The target was PurS from Thermanaerovibrio, a subunit of the purine biosynthesis enzyme phosphoribosylformylglycinamidine synthase. Its site comprised the edge and face of a β-sheet, an adjacent helix with the loop that follows it, and the C-terminal tail.

Target sequence: MNYQISALIFPKRGVLDTQGRAVMGTLVEMGFRSVRDVSVGRFVRLSIEAEDQASALSTARRICQELLANELIEDFSLKEGDLSL

Starting 75-residue minibinder: GKKKKKITEEKLREVAKKALGVKNVVKLSNIPEDEFEDDPNRKNLFFGIVEKDKDGNLEITQVIRITVDKEDLEQ

Predicted complex (target, then binder):
């Protein structure tokens, strides 16, 4: 069965994030100074053939750890299902 | 600073859209927000940058995480 898994991949704290800085700068310019941080990351949709959702998540985690995310400068989070519009 | 003004998710969405110069930004739900922040006084809000693929279908291509103090967030 195919399972949809969404991977969100963000720069680690302290790593350069020019898009996040642009959003933060605009927020400050417009007077929204209560925002503590803005990060912009990648979204990767995975469709994984597996026996169940737990197996699909385990496979997705390995893909992120070994291929998609650079463990030195990025963190990732997995969400079951599609981030539908 | 002055702490009276609240922030809404809609205002944050509009600012992100403007700042990045992108066509469409949507709010994302069902994100396990606690995975990224331990501070009990803060909340992570997630948004997606939406683009059309080559077939004209909408898809999320990037994600935005905005961290705010819970006191300053208006529902």
């Amino acid at each position: 069965m195919n399972y949809q898994i969404s991977a969100l991949i963000f720069p680690k704290r302290g790593v350069l994030d020019t898009q996040g800085r642009a959003v933060m700068g605009t927020l400050v310019e417009m007077g929204f100074r209560s925002v503590r941080d803005v990060s912009v990351g990648r979204f990767v949709r995975l469709s994984i053939e597996a026996e169940d959702q737990a197996s699909a998540l385990s496979t997705a985690r390995r893909i992120c750890q070994e291929l998609l995310a650079n463990e030195l400068i990025e963190d990732f989070s997995l969400k079951e299902g599609d981030l539908s519009l | 600073g002055k702490k009276k003004k609240k922030i809404t998710e809609e205002k944050l969405r509009e600012v992100a859209k403007k700042a990045l110069g992108v066509k469409n930004v949507v709010k994302l739900s069902n994100i396990p927000e606690d995975e990224f922040e331990d501070d009990p006084n803060r909340k992570n809000l997630f948004f997606g940058i939406v683009e059309k693929d080559k077939d004209g279908n909408l898809e999320i291509t990037q994600v935005i995480r905005i961290t705010v103090d819970k006191e300053d967030l208006e529902q």

All structures and effects on binding described here were predicted by computation, and none was measured in the laboratory. In the starting model, the binder's third strand paired with the target's edge strand between R36 and G41, its helix lay against target V23, T26, L27 and M30, and one of its loops covered target L8 and F10. Each mutant was made from the running best, initially this design, and every change refers to a binder residue.

K5→L/V15→L/E35→Q was predicted to be neutral. In the binder helix, leucine 15 kept target L27 and M30 and exchanged T26 for F32. The two loop changes gave up packing against target F32 and a hydrogen bond to S77, which suggested that these contacts could be spared or compensated.

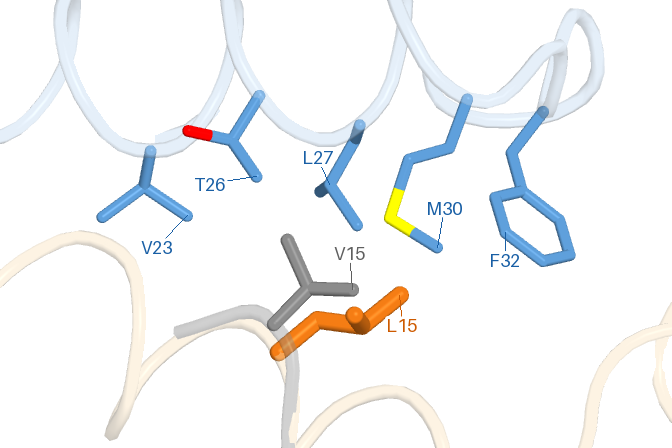
V15→L beside target V23, T26, L27, M30 and F32, with the old side chain in gray, the new one in orange and target residues in blue. In every panel, a dashed line is a polar contact in that particular model; some don't hold up in repeat predictions, and the text doesn't count them.

P32→V/Q62→D/R65→A left computed binding about the same. Valine 32 gained a backbone hydrogen bond to target L78, while the third strand lost side-chain hydrogen bonds to target Q19 and S39. Alanine 65 preserved the backbone pairing with S39, so the arginine appeared unnecessary for joining the sheets.

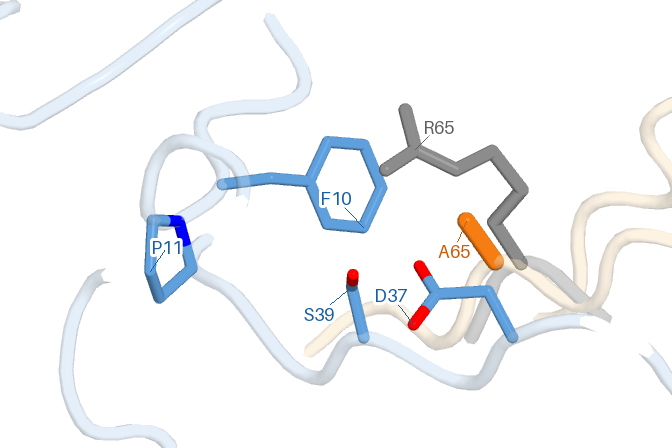
R65→A near target F10, D37 and S39.

I7→L/A19→L/F46→Y gave a predicted loss. Leucine 7 added target V35 and tyrosine 46 added L8, while leucine 19 met the same V23 and T26 as alanine had. Binder V15, however, left target T26, and contacts with L85 disappeared. Extra bulk between the helices may have shifted the binder.

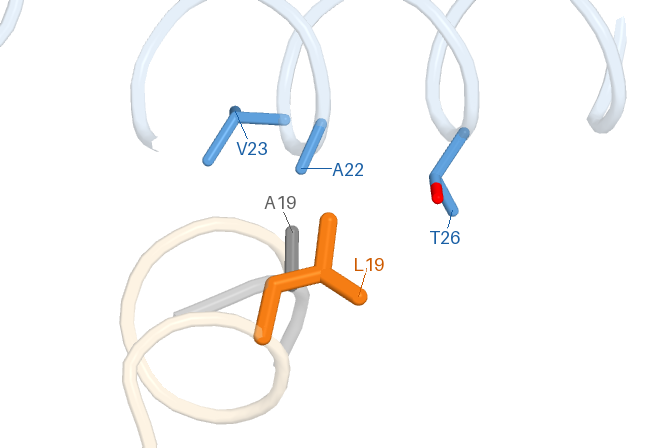
A19→L facing target A22, V23 and T26.

With A16→S/L20→K/D72→P, the modelled interaction became much weaker. Both helix positions stopped packing against target V23, and proline 72 lost S34. Polar side chains are poor partners for valine, making the helix changes a plausible cause, although the proline's share could not be separated.

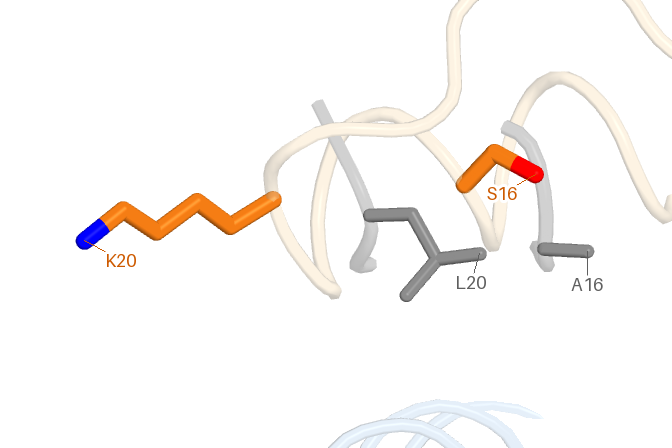
L20→K and A16→S, with the old binder superimposed on the new pose.

K11→L/L20→W/R42→K was a poorer predicted binder. Positions 11 and 42 retained target F32 and R36, respectively. Tryptophan 20 reached target V40 as well as Q19 and V23, but binder A19 lost V23 and binder V15 lost T26, as though the large ring had wedged the helices apart.

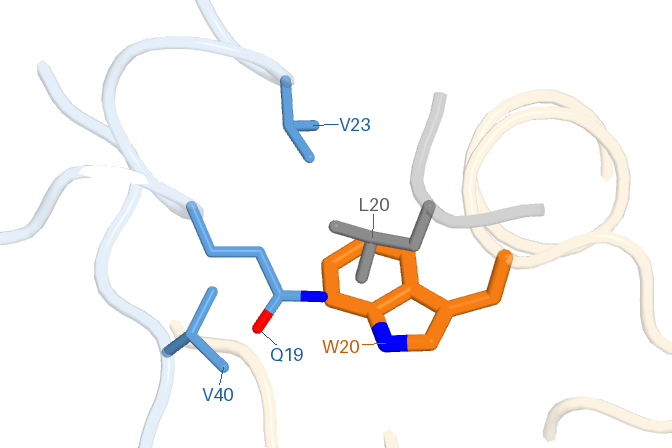
L20→W among target Q19, V23 and V40.

F46→M/T67→I/D69→Q made little difference to predicted binding. Methionine 46 still met target F10, and glutamine 69 added a hydrogen bond to target R36. Isoleucine 67 maintained the pairing with R36 and D37, consistent with bonds made by the main chain and with both side chains being β-branched.

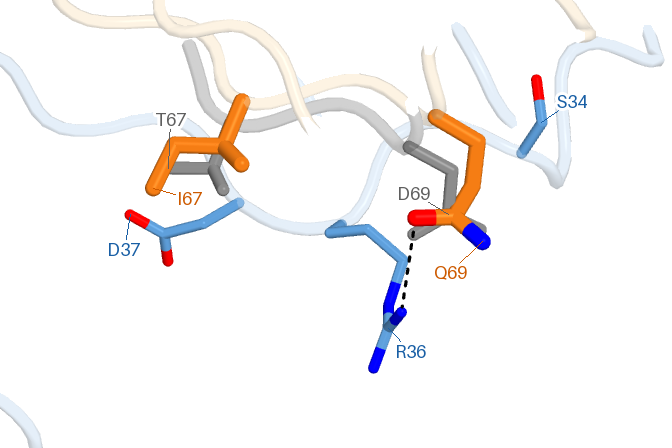
T67→I and D69→Q alongside target S34, R36 and D37.

Computed binding went down with K5→R/A16→W/I31→K. Arginine 5 bonded to the backbone of target M30, but tryptophan 16 only grazed V23, against which alanine had fitted. Lysine 31 relinquished target L8 and L83, a hydrophobic pair that probably suited isoleucine better than a charged residue.

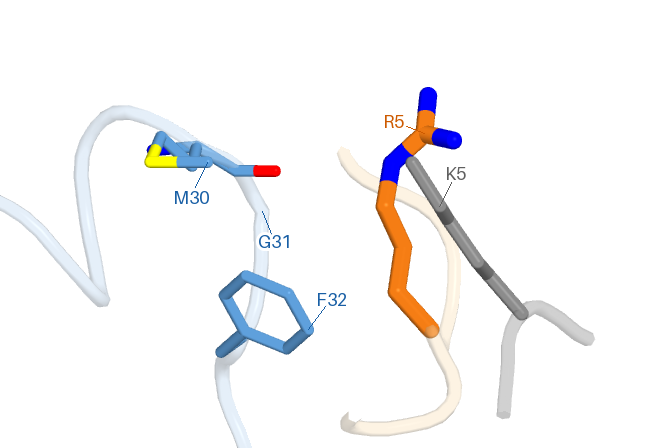
K5→R next to target M30, G31 and F32.

A19→L/R65→Y/D69→S produced a large predicted loss. Tyrosine 65 kept the strand pairing and added a hydrogen bond to target D37, whereas serine 69 largely withdrew from R36. Leucine 19 again coincided with binder V15 leaving target T26. Crowding at the helix was therefore plausible, though the contacts did not explain the size of the loss.

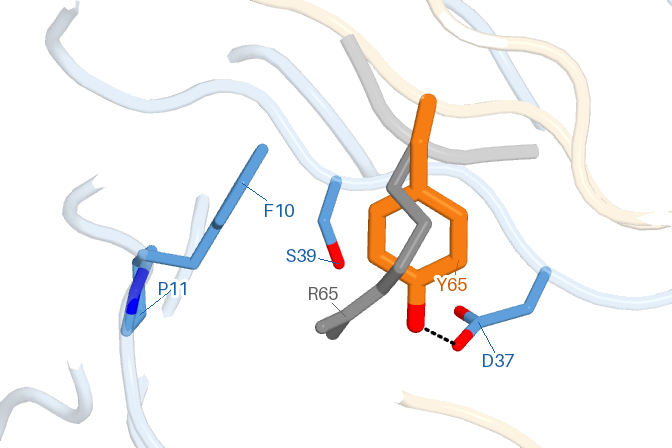
R65→Y near target F10, D37 and S39.

A19→W/V50→Q/T61→V was predicted to be deleterious. Tryptophan 19 kept target V23 but traded T26 for Q19 and A22, and position 61 remained marginal. Glutamine 50 no longer reached target L85. Every enlargement of binder A19 had thus accompanied a loss, hinting at limited room there.

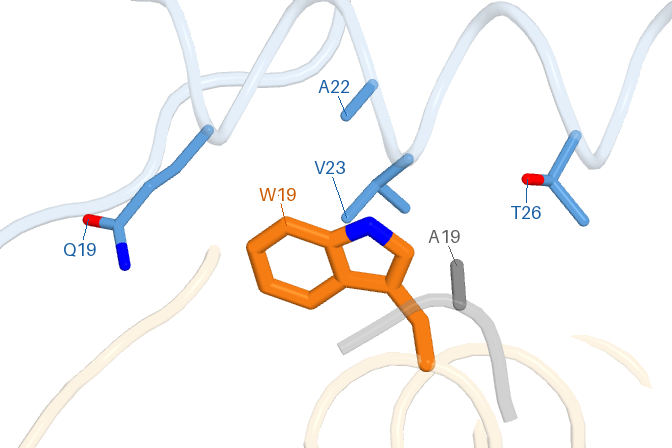
A19→W against target Q19, A22, V23 and T26.

The modelled interaction was essentially unchanged by L12→I/I66→L/D72→V. Isoleucine 12 lost target L27, leucine 66 added V35 to its contact with V38, and valine 72 stayed on S34. One hydrophobic contact may have offset another.

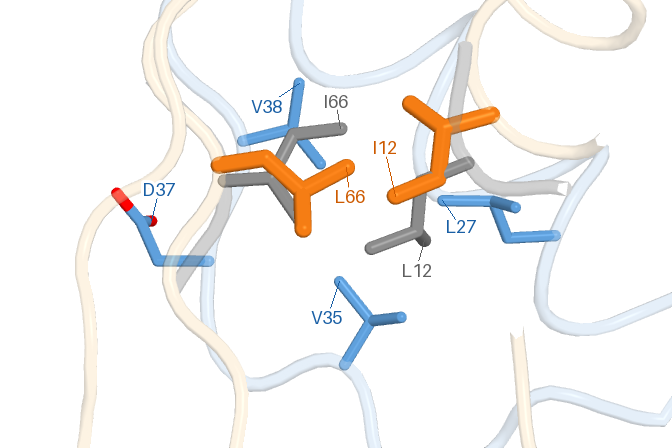
I66→L and L12→I with target L27, V35, D37 and V38.

L12→W/I60→M/I64→S lowered computed binding. Tryptophan 12 moved from target L27 to F32 and V35, while binder K5 and K11 lost F32. Methionine 60 held target F43 but exchanged L83 and L85 for S84, and serine 64 replaced packing on V40 with a hydrogen bond to the S39 backbone. Reduced hydrophobic cover along the third strand was one possible cause.

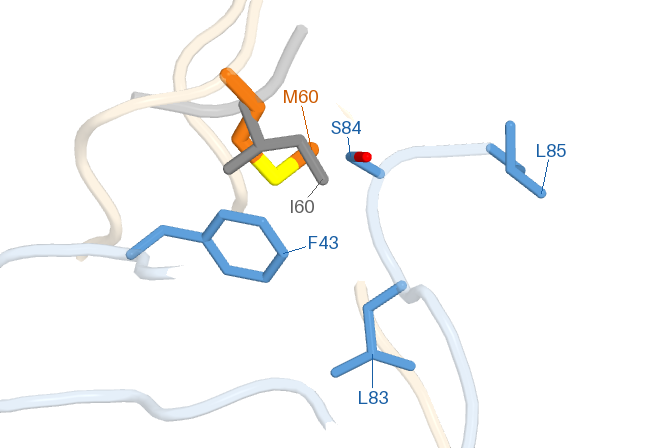
I60→M beside target F43, L83, S84 and L85.

N30→R/I60→V/Q62→V was a far poorer predicted binder. The shorter valine 60 retained target F43 but reached neither L83 nor L85. Valine 62 could not hydrogen-bond to target Q19, and arginine 30 found no stable partner. Because the Q19 bond had also vanished in a neutral mutant, the lost tail contacts seemed the likelier explanation.

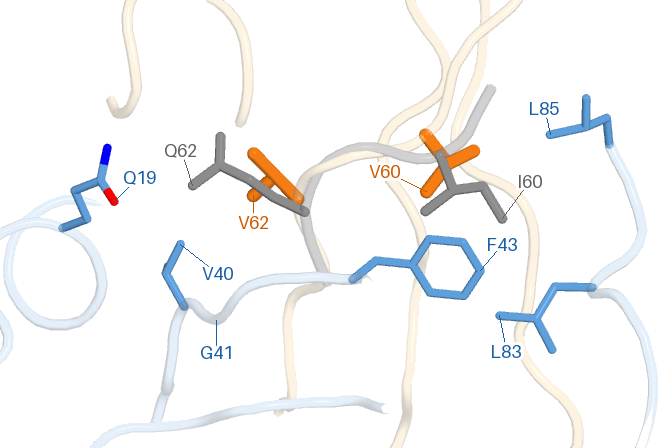
I60→V and Q62→V with target Q19, V40, F43, L83 and L85.

N30→D/V63→L/R65→K gave a predicted gain and became the running best. Leucine 63 kept target L8, F10 and F43 and the backbone bond to G41, and now also lay against target R42. Lysine 65 preserved the pairing with S39, packing against it where arginine had made a further hydrogen bond, while aspartate 30 remained near target K79. Leucine may have filled the hydrophobic sheet face more fully, but no mutant isolated it.

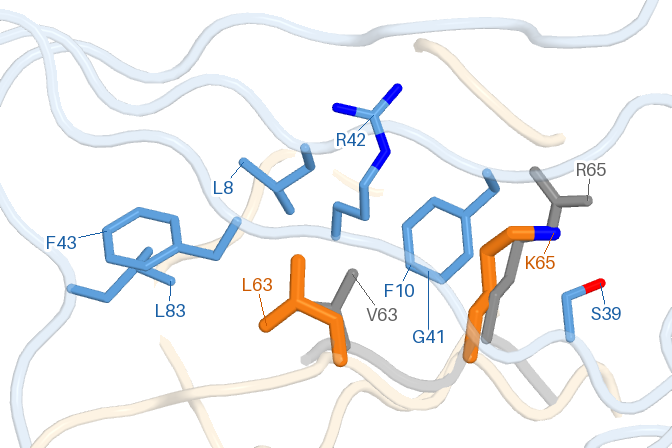
V63→L and R65→K over target L8, F10, S39, G41, R42 and F43.

On this new background, I7→L/K11→A/P32→I was predicted to be neutral. Positions 7 and 11 both stayed on target F32, suggesting that the lysine's charge was not needed there. Isoleucine 32 left target K79 for L8 and L83, but binder I31 and F46 lost L8, so packing was mostly redistributed.

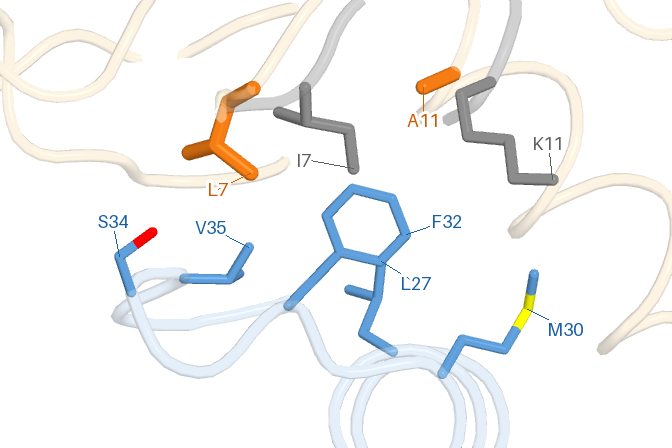
I7→L and K11→A around target M30, F32 and V35.

Computed binding went up with E35→L/F36→W/D72→Y, and all three changes were carried forward. Leucine 35 rested on target S77 without the former hydrogen bond. Tryptophan 36 covered the same target residues as phenylalanine (L8, F10, D75, F76 and S77), and tyrosine 72 remained on S34. Larger or less polar side chains may have buried these surfaces better, although the unchanged partners offered no clear explanation.

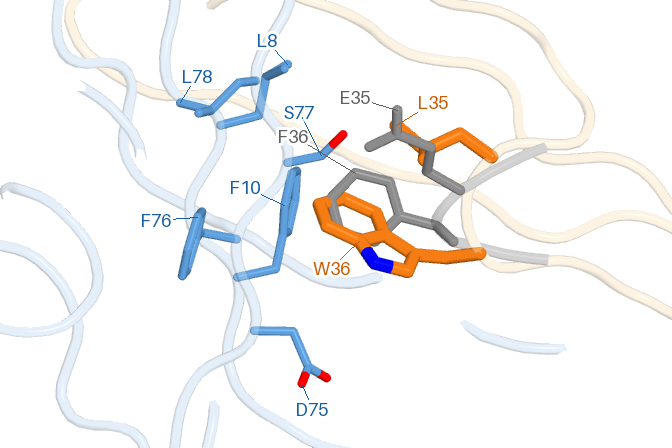
F36→W and E35→L by target L8, F10, D75, F76 and S77.

I7→E/L20→Y/I64→W weakened the modelled interaction. Glutamate 7 scarcely reached target F32, an aromatic surface ill suited to a carboxylate. Tyrosine 20 and tryptophan 64 both pressed on target V23, while binder A19 lost it. As with tryptophan at position 20, added rings may have displaced the existing helix packing.

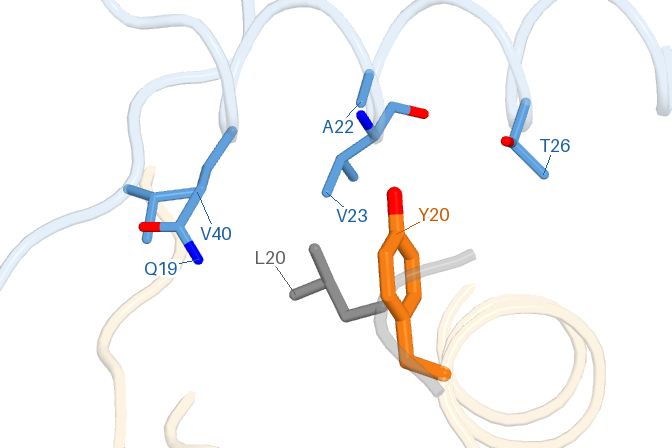
L20→Y among target Q19, A22, V23, T26 and V40.

L58→V/V68→S/Y72→T brought a predicted loss. Valine 58 gained packing on target L85, serine 68 remained peripheral, and threonine 72 added a hydrogen bond to S34, so the local contacts did not account for the result. Elsewhere, binder K11, W36 and V50 lost target F32, D75 and L85, respectively.

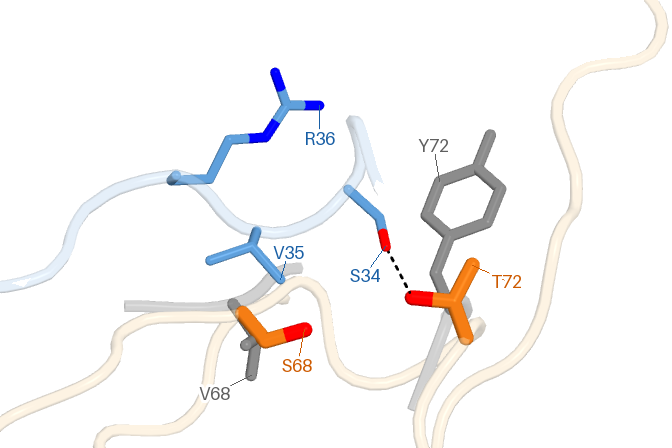
V68→S and Y72→T near target S34, V35 and R36.

K6→E/R42→Y/Y72→E was predicted to be deleterious. Tyrosine 42 removed a positive charge from beside target R36, which might have been expected to help, and both glutamates kept their predecessors' contacts. Binder D30 and I31, however, lost some packing. Both replacements of binder Y72 had accompanied losses, tentatively favoring the ring there.

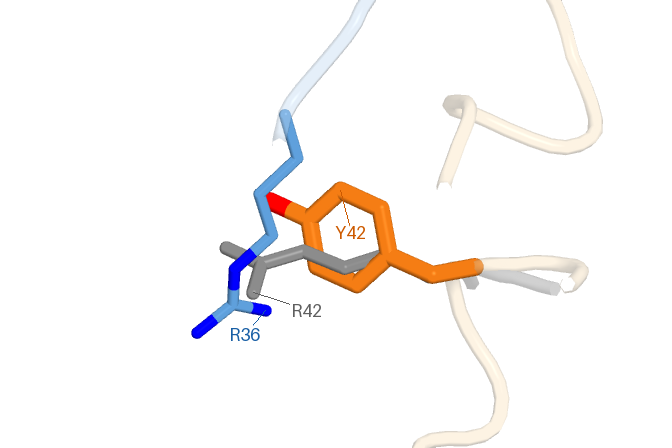
Binder R42→Y beside target R36.

Computed binding fell sharply with K5→W/Q62→I/L63→S. Serine 63 kept the backbone bond to target G41 and contact with F10, but lost target L8, R42 and F43. Isoleucine 62 forfeited the Q19 hydrogen bond, and tryptophan 5 lost the lysine's hold on target M30, F32 and S34. Strand pairing apparently could not compensate for these combined losses.

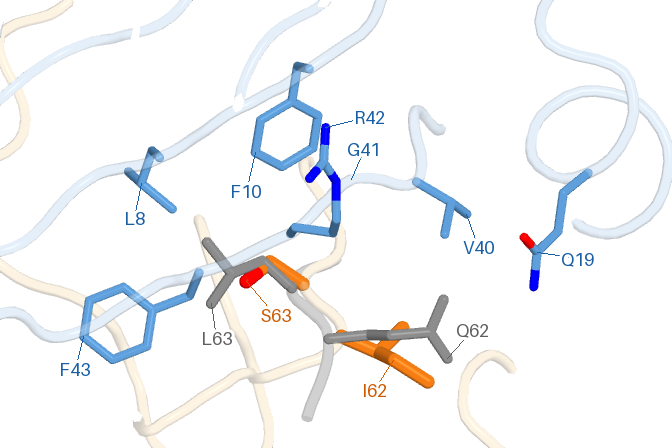
L63→S and Q62→I with target L8, F10, Q19, G41, R42 and F43.

The best design overall was N30→D/E35→L/F36→W/V63→L/R65→K/D72→Y, a better predicted binder than the starting design, with a confidently modelled interface.

Final sequence: GKKKKKITEEKLREVAKKALGVKNVVKLSDIPEDLWEDDPNRKNLFFGIVEKDKDGNLEITQLIKITVDKEYLEQ

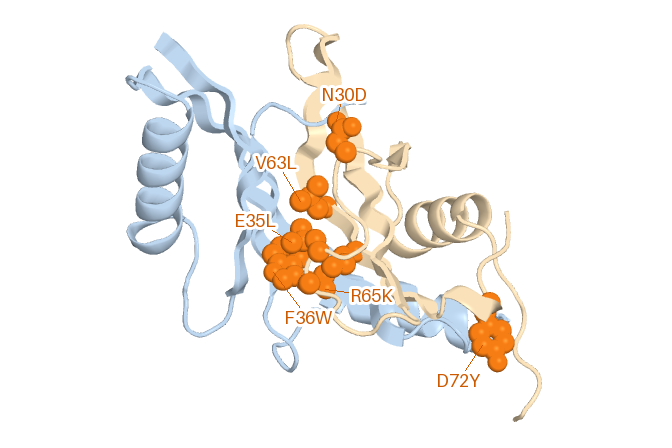
The final complex, with the target in pale blue, the binder in pale orange and side chains that differ from the start as orange spheres.

Taken together, the predictions favored a binder that extended the target's sheet and covered the hydrophobic surfaces on either side, although the grouped changes left each positional preference an inference. Binder positions 63, 65 and 67 supplied backbone bonds to target G41, S39, D37 and R36. The favored side chains were leucine at 63 and tryptophan at 36 over target L8 and F10, with isoleucine at 31 for L8 and L83 and at 60 for F43 and the tail. Position 65 accommodated lysine, arginine or alanine, and position 67 threonine or isoleucine. At the margins, the best design placed aspartate 30 in hydrogen-bonding reach of target S84, leucine 35 on S77 and tyrosine 72 on S34.

Against the target helix, the predictions favored alanine at binder positions 16 and 19, leucine at 20 and an aliphatic residue at 15, with another at 7 for target F32. They disfavored bulky or polar replacements facing target V23, serine at 63, β-branched hydrophobic residues in place of glutamine 62, and changes at 60 that released the target's C-terminal leucines.